Mutating a nanobody against a molybdopterin synthase sulfur carrier subunit

An aspartate projects from a helix of the target, the molybdopterin synthase sulfur carrier subunit of a Euryarchaeota archaeon, placing a negative charge beside a patch of leucines and isoleucines. The starting design, a 126-residue nanobody, was modelled over this site. All structures and effects on binding were computed rather than measured.

Target sequence: MANYVGCRGTFNCGKPPVLIVASIGEGSFPIRVNGRLAEEFGVSRLSLTVRTPATILDVLDALGTEYPESISTIGEAIPFVSGRHKNATEKLQSGQEITLLMPAAGG

Starting nanobody: QVQLVESGGGLVQAGDSLRLSCAASGRTSYILTRAWFRQAPGKEREFVAAIRILYGVTYYADSVRGRFTISKDNAKNTVNLRMNSLKSEDTAIYYCAAVTVPAGQRPSEEKEYRYWGQGTQVTVSS

In silico complex, binder last:
């Protein structure tokens, strides 16, 4: 059994990547907004790419990075995923759409 | 672009309360997470508490849960740490920290924070 010649040096060729147990991933999440958010953003739909695994709050933080003057308005919105109100700390599955609905008029 | 200044440290007796404040200046509207860390002599800096600005979600180290409360005042760009039932083990330099990008689910990791204050000493005597 001959050694693999190209892997005798400082290269990691042929060595198992034991130290790489998990890879940092990125995921793109569609976002729908209404009301004051749509007015402030100038759009009612967009997508954001964030590090995964991600919670709703992680995507909303990324949204705040894109629209820093709207951070207060984002904090007033109610997040929905798959048609159901979700706690912002809940984890997202790949590609899930987040809908941010502004509370009823008056507040 | 963000400067942080802690205040409110001092010498107190075990069982006392103390309130630390962290004032932020500069481009503060971009801050998404604020936190407190502390470092006792001869020890590694350790996480105390954090608040994520969106929805005000708070995180606490187990050693302070129930005794310390982190809160924010967006109008004054300050974050406060109310420390009740202080113990000698709470003696440390307390640092406030901030970050303008998502910290994710790791608000307790000091490497997630870009901006740091100079620290304020808290000494708890028995």
């Amino acid at each position: 059994m001959a050694n693999y010649v190209g892997c005798r040096g400082t290269f990691n060729c042929g060595k198992p990547p034991v130290l790489i147990v998990a890879s940092i991933g990125e995921g793109s999440f569609p976002i729908r907004v209404n009301g004051r958010l749509a007015e402030e953003f100038g759009v009612s739909r967009l997508s954001l790419t964030v590090r995964t695994p991600a919670t709703i709050l992680d995507v909303l933080d990324a949204l705040g990075t894109e629209y820093p003057e709207s951070i207060s308005t984002i904090g007033e919105a109610i997040p929905f995923v798959s048609g159901r109100h979700k706690n912002a700390t809940e984890k997202l599955q790949s590609g899930q759409e987040i809908t941010l609905l502004m509370p009823a008029a008056g507040g | 672009q963000v400067q942080l200044v802690e205040s409110g440290g001092g010498l107190v007796q075990a069982g006392d309360s103390l309130r630390l404040s962290c004032a932020a200046s500069g481009r503060t509207s971009y801050i998404l997470t604020r936190a407190w860390f502390r470092q006792a002599p001869g020890k590694e800096r350790e996480f105390v508490a954090a608040i994520r600005i969106l929805y005000g979600v708070t995180y606490y180290a187990d050693s302070v849960r129930g005794r310390f409360t982190i809160s924010k005042d967006n109008a004054k760009n300050t974050v406060n740490l109310r420390m009740n039932s202080l113990k000698s083990e709470d003696t440390a330099i307390y640092y406030c920290a901030a970050v303008t990008v998502p910290a994710g689910q790791r608000p307790s990791e000091e490497k997630e924070y870009r901006y740091w204050g100079q620290g304020t000493q808290v000494t708890v005597s028995s």

Numbering runs sequentially along each chain, not by an antibody scheme, and residues belong to the binder unless assigned to the target. The aspartate, target Asp61, initially met all three binding loops: Leu32 in CDR1, Arg52 and Leu54 in CDR2, and Pro102 in CDR3.

(1) Val99Thr added a hydroxyl at a CDR3 position with no lasting target contact. The predicted verdict was improved binding, and the mutation was kept. Thr99 made no lasting contact either, but Gln105 gained a hydrogen bond to target Asp58, while Leu54 lost contact with target Asp61 and Tyr55 with target Leu57. The benefit was presumably indirect.

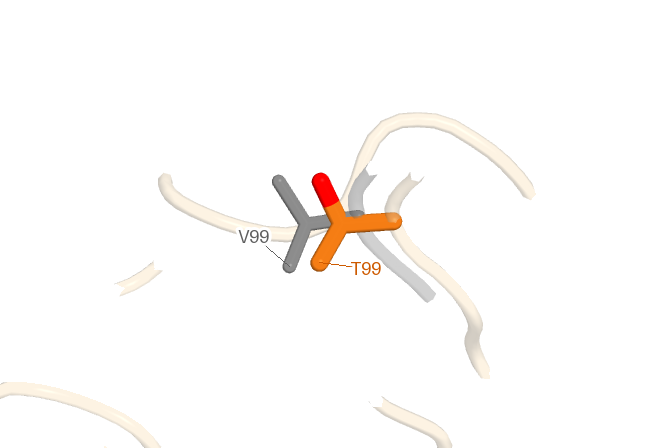
Val99Thr, with the old side chain gray and the new one orange; target residues, blue in other close-ups, are too distant to appear. Only one of the repeated predictions is pictured each time, with dashes for its possible hydrogen bonds; a bond that most other predictions lack is treated as absent in the text.

(2) Leu54Tyr+Tyr55Phe altered CDR2, where Leu54 lay against target Leu57, Leu60, Ile71 and Ile74, and Tyr55 touched target Leu60 and Ala88 and hydrogen-bonded to the backbone of target Ala77. For this variant, predicted binding deteriorated sharply. No reliable pose emerged. Crowding at 54 or the missing hydroxyl at 55 could have been responsible.

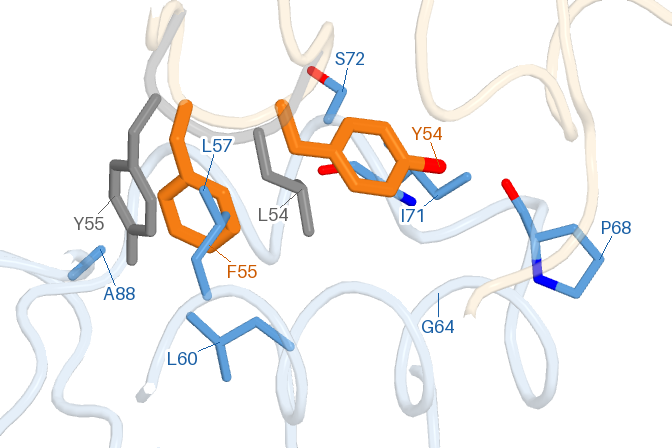
Leu54Tyr+Tyr55Phe laid onto the earlier pose, near target Leu57, Leu60, Ile71 and Ala88.

(3) Leu32Thr shortened a CDR1 side chain that rested on target Asp61 and Ile71. The nanobody was now expected to bind far less readily. Its placement became uncertain, perhaps because the small, polar threonine could not cover the target isoleucine.

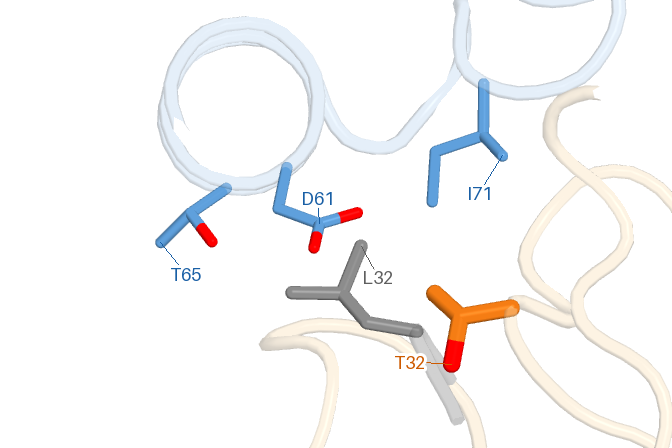
Leu32Thr beside target Asp61, Thr65 and Ile71.

(4) Glu112Ala removed a CDR3 charge that had no steady partner on the target. The computed outcome was a gain in binding, and the mutation joined Val99Thr in the best design so far. Ala112 also lacked a partner, but Gln105 gained a hydrogen bond to the backbone of target Pro53, suggesting an adjustment of the loop.

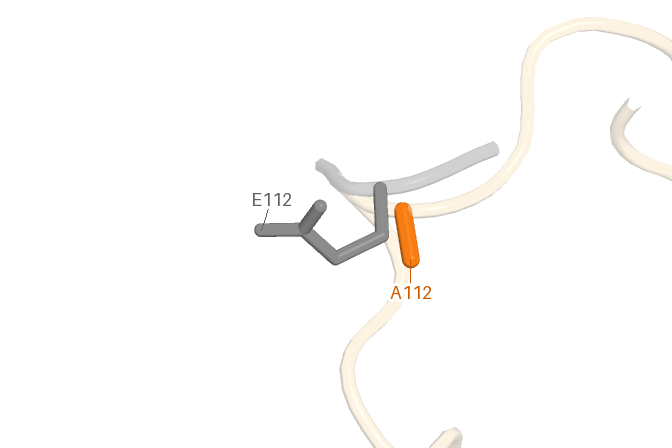
Glu112Ala, with no target residue near enough to draw.

(5) Gln105Arg replaced the CDR3 glutamine bonded to the backbone of target Pro53. Predicted binding held about steady, and the mutation was not adopted. Arginine hydrogen-bonded to the target backbone at Arg51 and Pro53, touched target Ala54 and formed a salt bridge with target Asp58. The cost of desolvating and ordering a long, charged side chain may have offset these contacts.

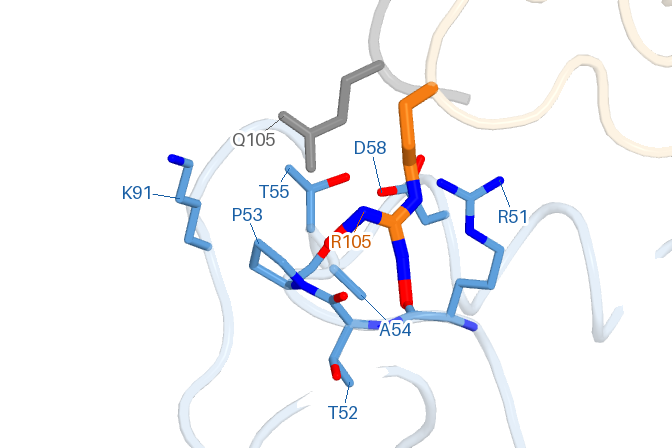
Gln105Arg among target Arg51, Pro53, Ala54 and Asp58.

(6) Tyr55Arg removed a tyrosine that lay against target Leu60, Gly75 and Ala88 and hydrogen-bonded to the target backbone at Ile74 and Ala77. Modelled binding deteriorated greatly, and no dependable complex was obtained. A flexible cation was probably a poor substitute for a ring in this largely nonpolar site.

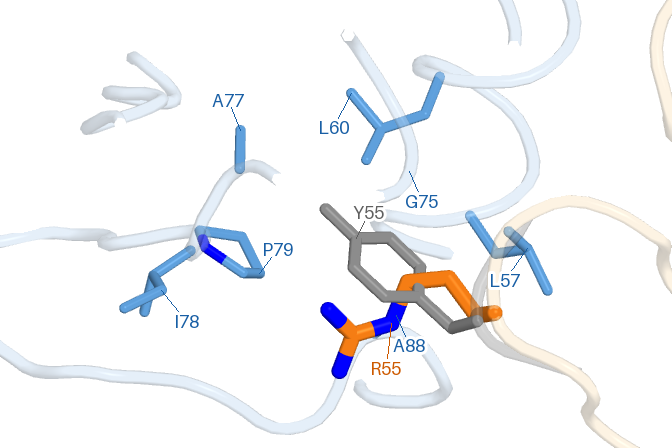
Tyr55Arg laid onto the earlier pose, near target Leu60, Gly75, Ala77 and Ala88.

(7) Leu32Lys+Gln105Glu put charges in place of the leucine on target Asp61 and Ile71 and the glutamine bonded to target Pro53. The variant was predicted to bind far less readily and could not be placed with confidence. Lysine may have spoiled nonpolar packing, or glutamate may have repelled target Asp58; the effects were not separable.

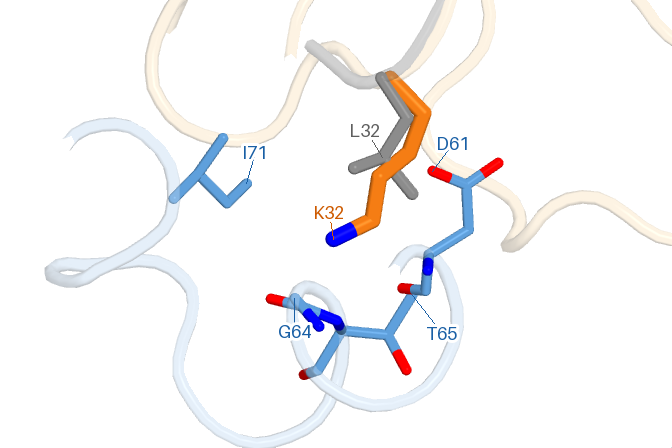
Leu32Lys laid onto the earlier pose, near target Asp61, Thr65 and Ile71.

(8) Arg52Glu+Tyr55Met reversed the charge of an arginine that touched target Leu57 and formed salt bridges with target Asp58 and Asp61, and also removed the backbone-bonding tyrosine. The outcome was a large predicted loss of binding, with no trustworthy pose. Charge repulsion and loss of the tyrosine were both plausible causes.

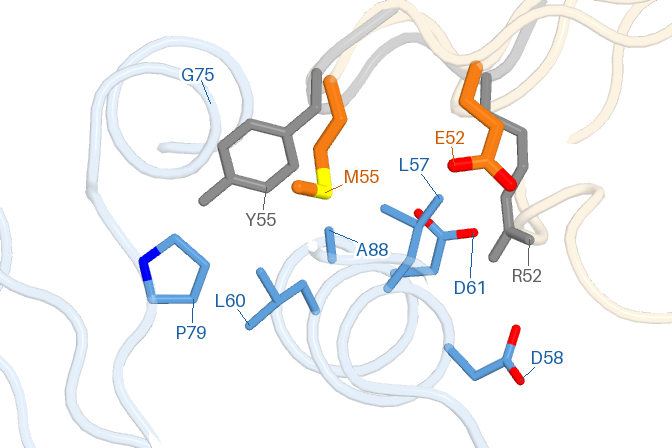
Arg52Glu+Tyr55Met laid onto the earlier pose, near target Asp58, Leu60, Asp61 and Ala88.

(9) Tyr30His+Arg52Lys changed the same arginine and a CDR1 tyrosine that touched target Pro68 and hydrogen-bonded to target Glu69. The computed verdict was much worse binding. His30 touched both residues but lost the hydrogen bond, while Lys52 paired with target Asp61 but not Asp58. Lysine's compact amine probably could not span the aspartates as arginine did, although either mutation could have caused the decline.

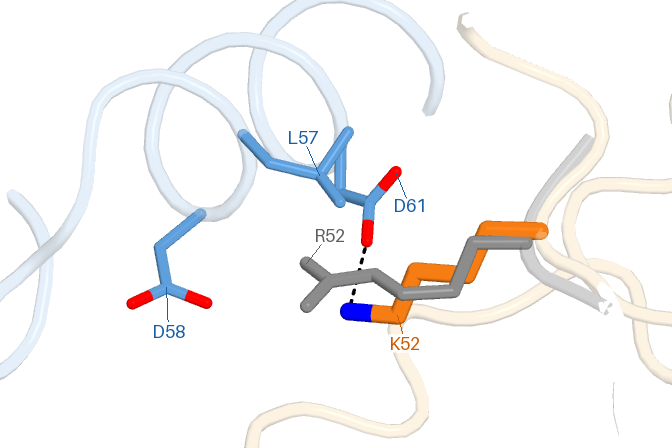
Arg52Lys beside target Leu57, Asp58 and Asp61.

(10) Leu54Pro replaced the leucine nestled among target Leu57, Leu60, Ile71 and Ile74. For this variant, predicted binding fell steeply, leaving the pose unresolved. Proline has less reach and restricts the backbone, so it may have both vacated the patch and distorted CDR2.

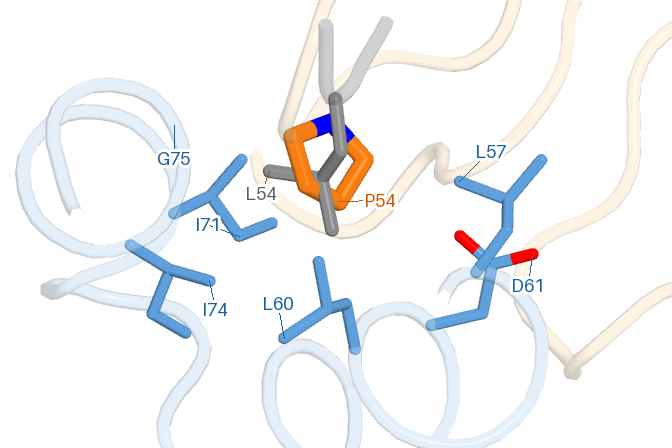
Leu54Pro among target Leu57, Leu60, Ile71 and Ile74.

(11) Leu32Tyr enlarged the side chain touching target Asp61 and Ile71. The nanobody was expected to bind much less readily, and no clear arrangement emerged. Together with the threonine result, this suggested a space suited to a medium-sized aliphatic group.

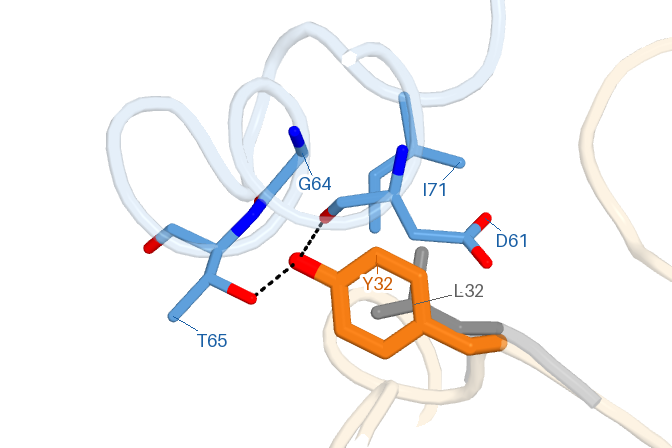
Leu32Tyr beside target Asp61, Gly64, Thr65 and Ile71.

(12) Arg52Gln substituted a neutral amide for the arginine paired with target Asp58 and Asp61. The modelled outcome was a large loss of binding, without a reliable pose. This single mutation isolated position 52 and suggested that polarity alone could not replace the salt bridges.

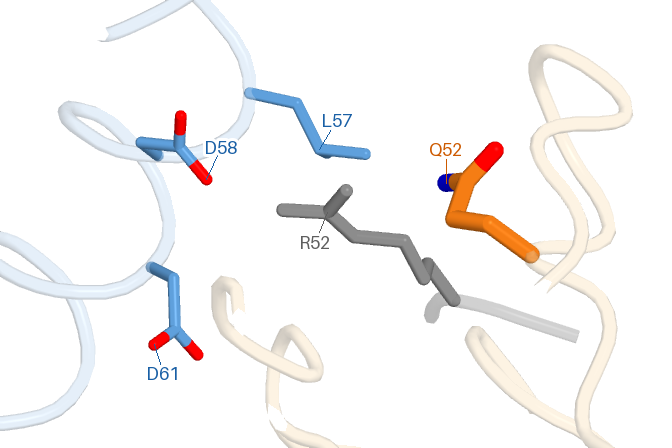
Arg52Gln beside target Leu57, Asp58 and Asp61.

(13) Tyr55Leu exchanged the ring on target Leu60, Gly75 and Ala88 for an aliphatic group. The predicted verdict was far weaker binding, and the interface was left undefined. Hydrophobicity apparently did not suffice, since leucine has no hydroxyl to offer the target backbone.

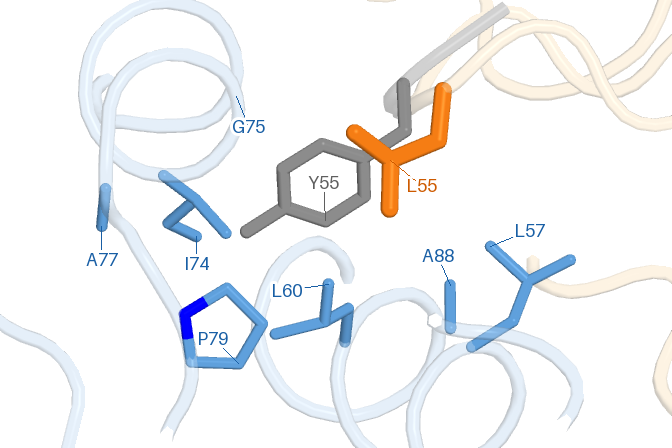
Tyr55Leu among target Leu60, Ile74, Ala77 and Ala88.

(14) Ala103Ile+Arg114Asp changed two CDR3 residues without persistent target contacts. Predicted binding improved, and both mutations entered the best design so far. Ile103 only grazed target Asp61, Asp114 found no steady partner, and Gln105 lost its bond to target Pro53. These contacts did not explain the gain, and neither mutation could be credited alone.

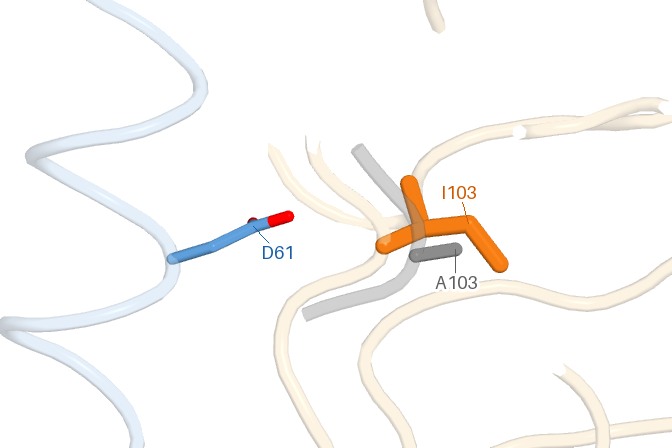
Ala103Ile beside target Asp61.

(15) Arg52Val put a short, nonpolar side chain in place of the arginine touching target Leu57, Asp58 and Asp61. The variant was computed to bind far less readily, with no convincing placement. As with glutamine, the aspartates were probably left without a positive partner.

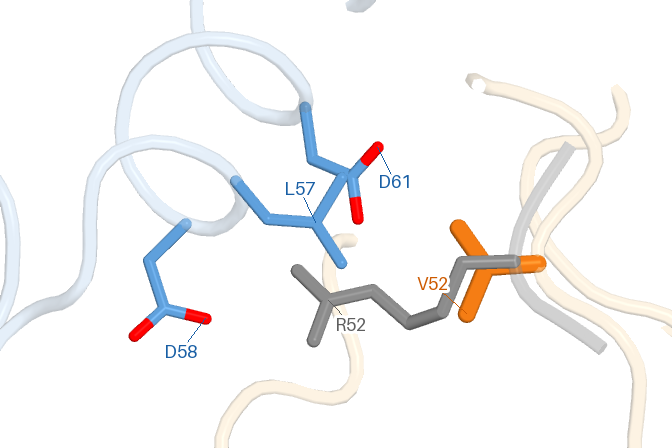
Arg52Val beside target Leu57, Asp58 and Asp61.

(16) Pro102Arg replaced a CDR3 proline that now rested on target Asp61 and Thr65. The outcome was a large predicted loss of binding, and the pose was uncertain. Despite the nearby negative charge, arginine may have been too bulky, or the loop may have needed proline's rigidity.

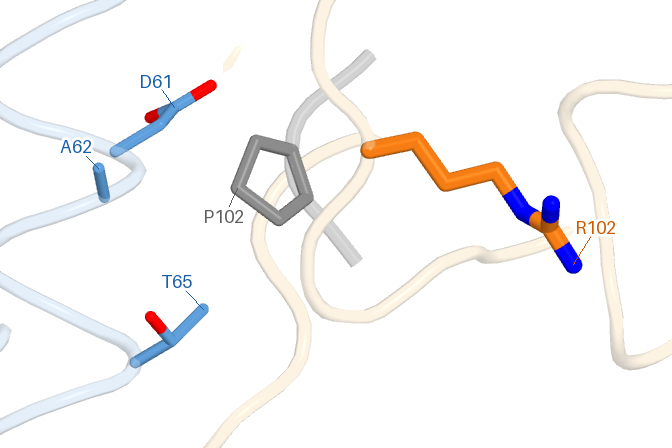
Pro102Arg laid onto the earlier pose, near target Asp61, Ala62 and Thr65.

(17) Gly104Pro constrained a CDR3 position that only brushed target Asp58. The modelled verdict was worse binding. Yet proline settled against that aspartate, and Gln105 regained its bond to the backbone of target Pro53. Backbone strain from replacing glycine may have outweighed the added contacts.

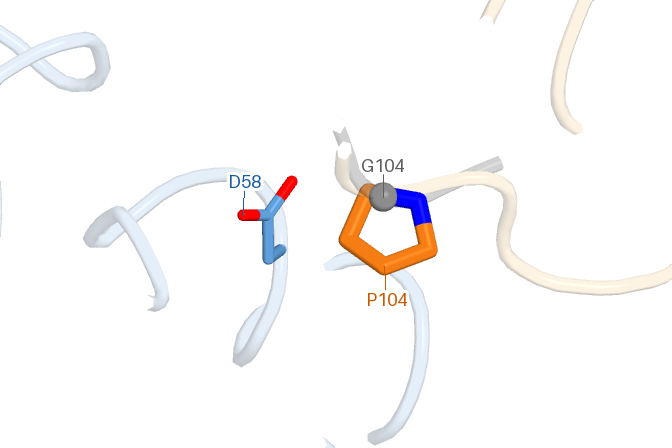
Gly104Pro beside target Asp58.

(18) Gln105Arg+Arg106Asp changed the glutamine, now hydrogen-bonded to target Asp58, and a neighbor lying near the like charge of target Arg51. For this variant, predicted binding deteriorated. Arg105 touched target Pro53 and bonded to its backbone, while Asp106 made no lasting contact, so the charge reversal yielded no salt bridge. Gln105Arg alone had been about neutral, which cast suspicion on Arg106Asp, although that comparison preceded other CDR3 mutations.

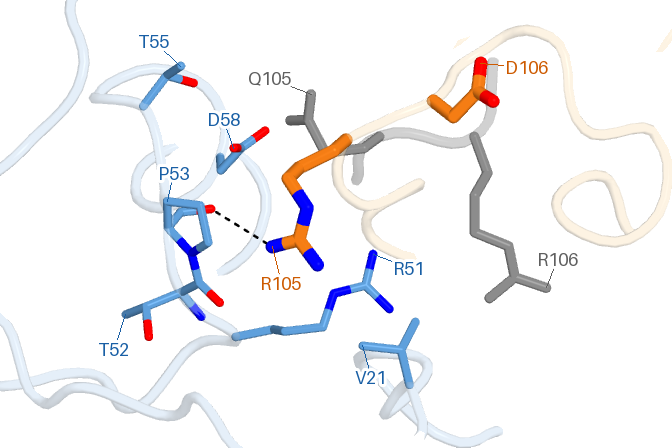
Gln105Arg+Arg106Asp near target Arg51, Pro53, Thr55 and Asp58.

(19) Tyr55Gly deleted the side chain that touched target Leu60, Gly75 and Ala88 and reached the target backbone. The nanobody was expected to bind far less readily, and no credible pose remained. As with arginine and leucine here, losing the ring and its hydroxyl was the likely cause.

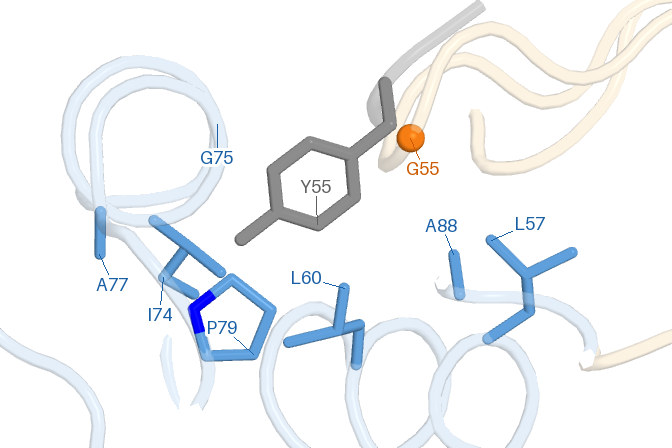
Tyr55Gly among target Leu60, Ile74, Gly75, Ala77 and Ala88.

The best design overall was variant 14, carrying Val99Thr+Ala103Ile+Glu112Ala+Arg114Asp. Its interface was confidently modelled, and its predicted binding was far better than that of the starting nanobody.

Final sequence: QVQLVESGGGLVQAGDSLRLSCAASGRTSYILTRAWFRQAPGKEREFVAAIRILYGVTYYADSVRGRFTISKDNAKNTVNLRMNSLKSEDTAIYYCAATTVPIGQRPSEEKAYDYWGQGTQVTVSS

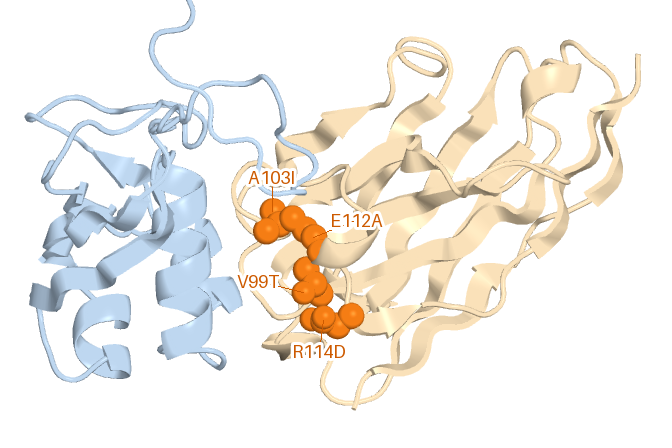
The final complex, with the target pale blue, the binder pale orange and the side chains that differ from the start as orange spheres.

For this target, the predictions favored an interface centered on CDR2: Arg52 to pair with target Asp58 and Asp61, Leu54 to cover target Leu60, Ile71 and Ile74, and Tyr55 to combine ring packing with hydrogen bonds to the target backbone at Ile74 and Ala77. Alongside these, they favored the medium-sized aliphatic Leu32, the compact Pro102 and the flexible Gly104. Position 105 tolerated glutamine or arginine. Tyr30 covered target Pro68 and Val57 covered target Leu57 and Thr89, but neither was tested alone.

The predictions disfavored removing the charge at 52, resizing Leu32, replacing Tyr55, introducing proline at 54 or 104, and putting arginine at 102. Extra contacts did not guarantee improvement. Every predicted gain came from leaving the central side chains intact and mutating CDR3 positions that had no steady contact with the target.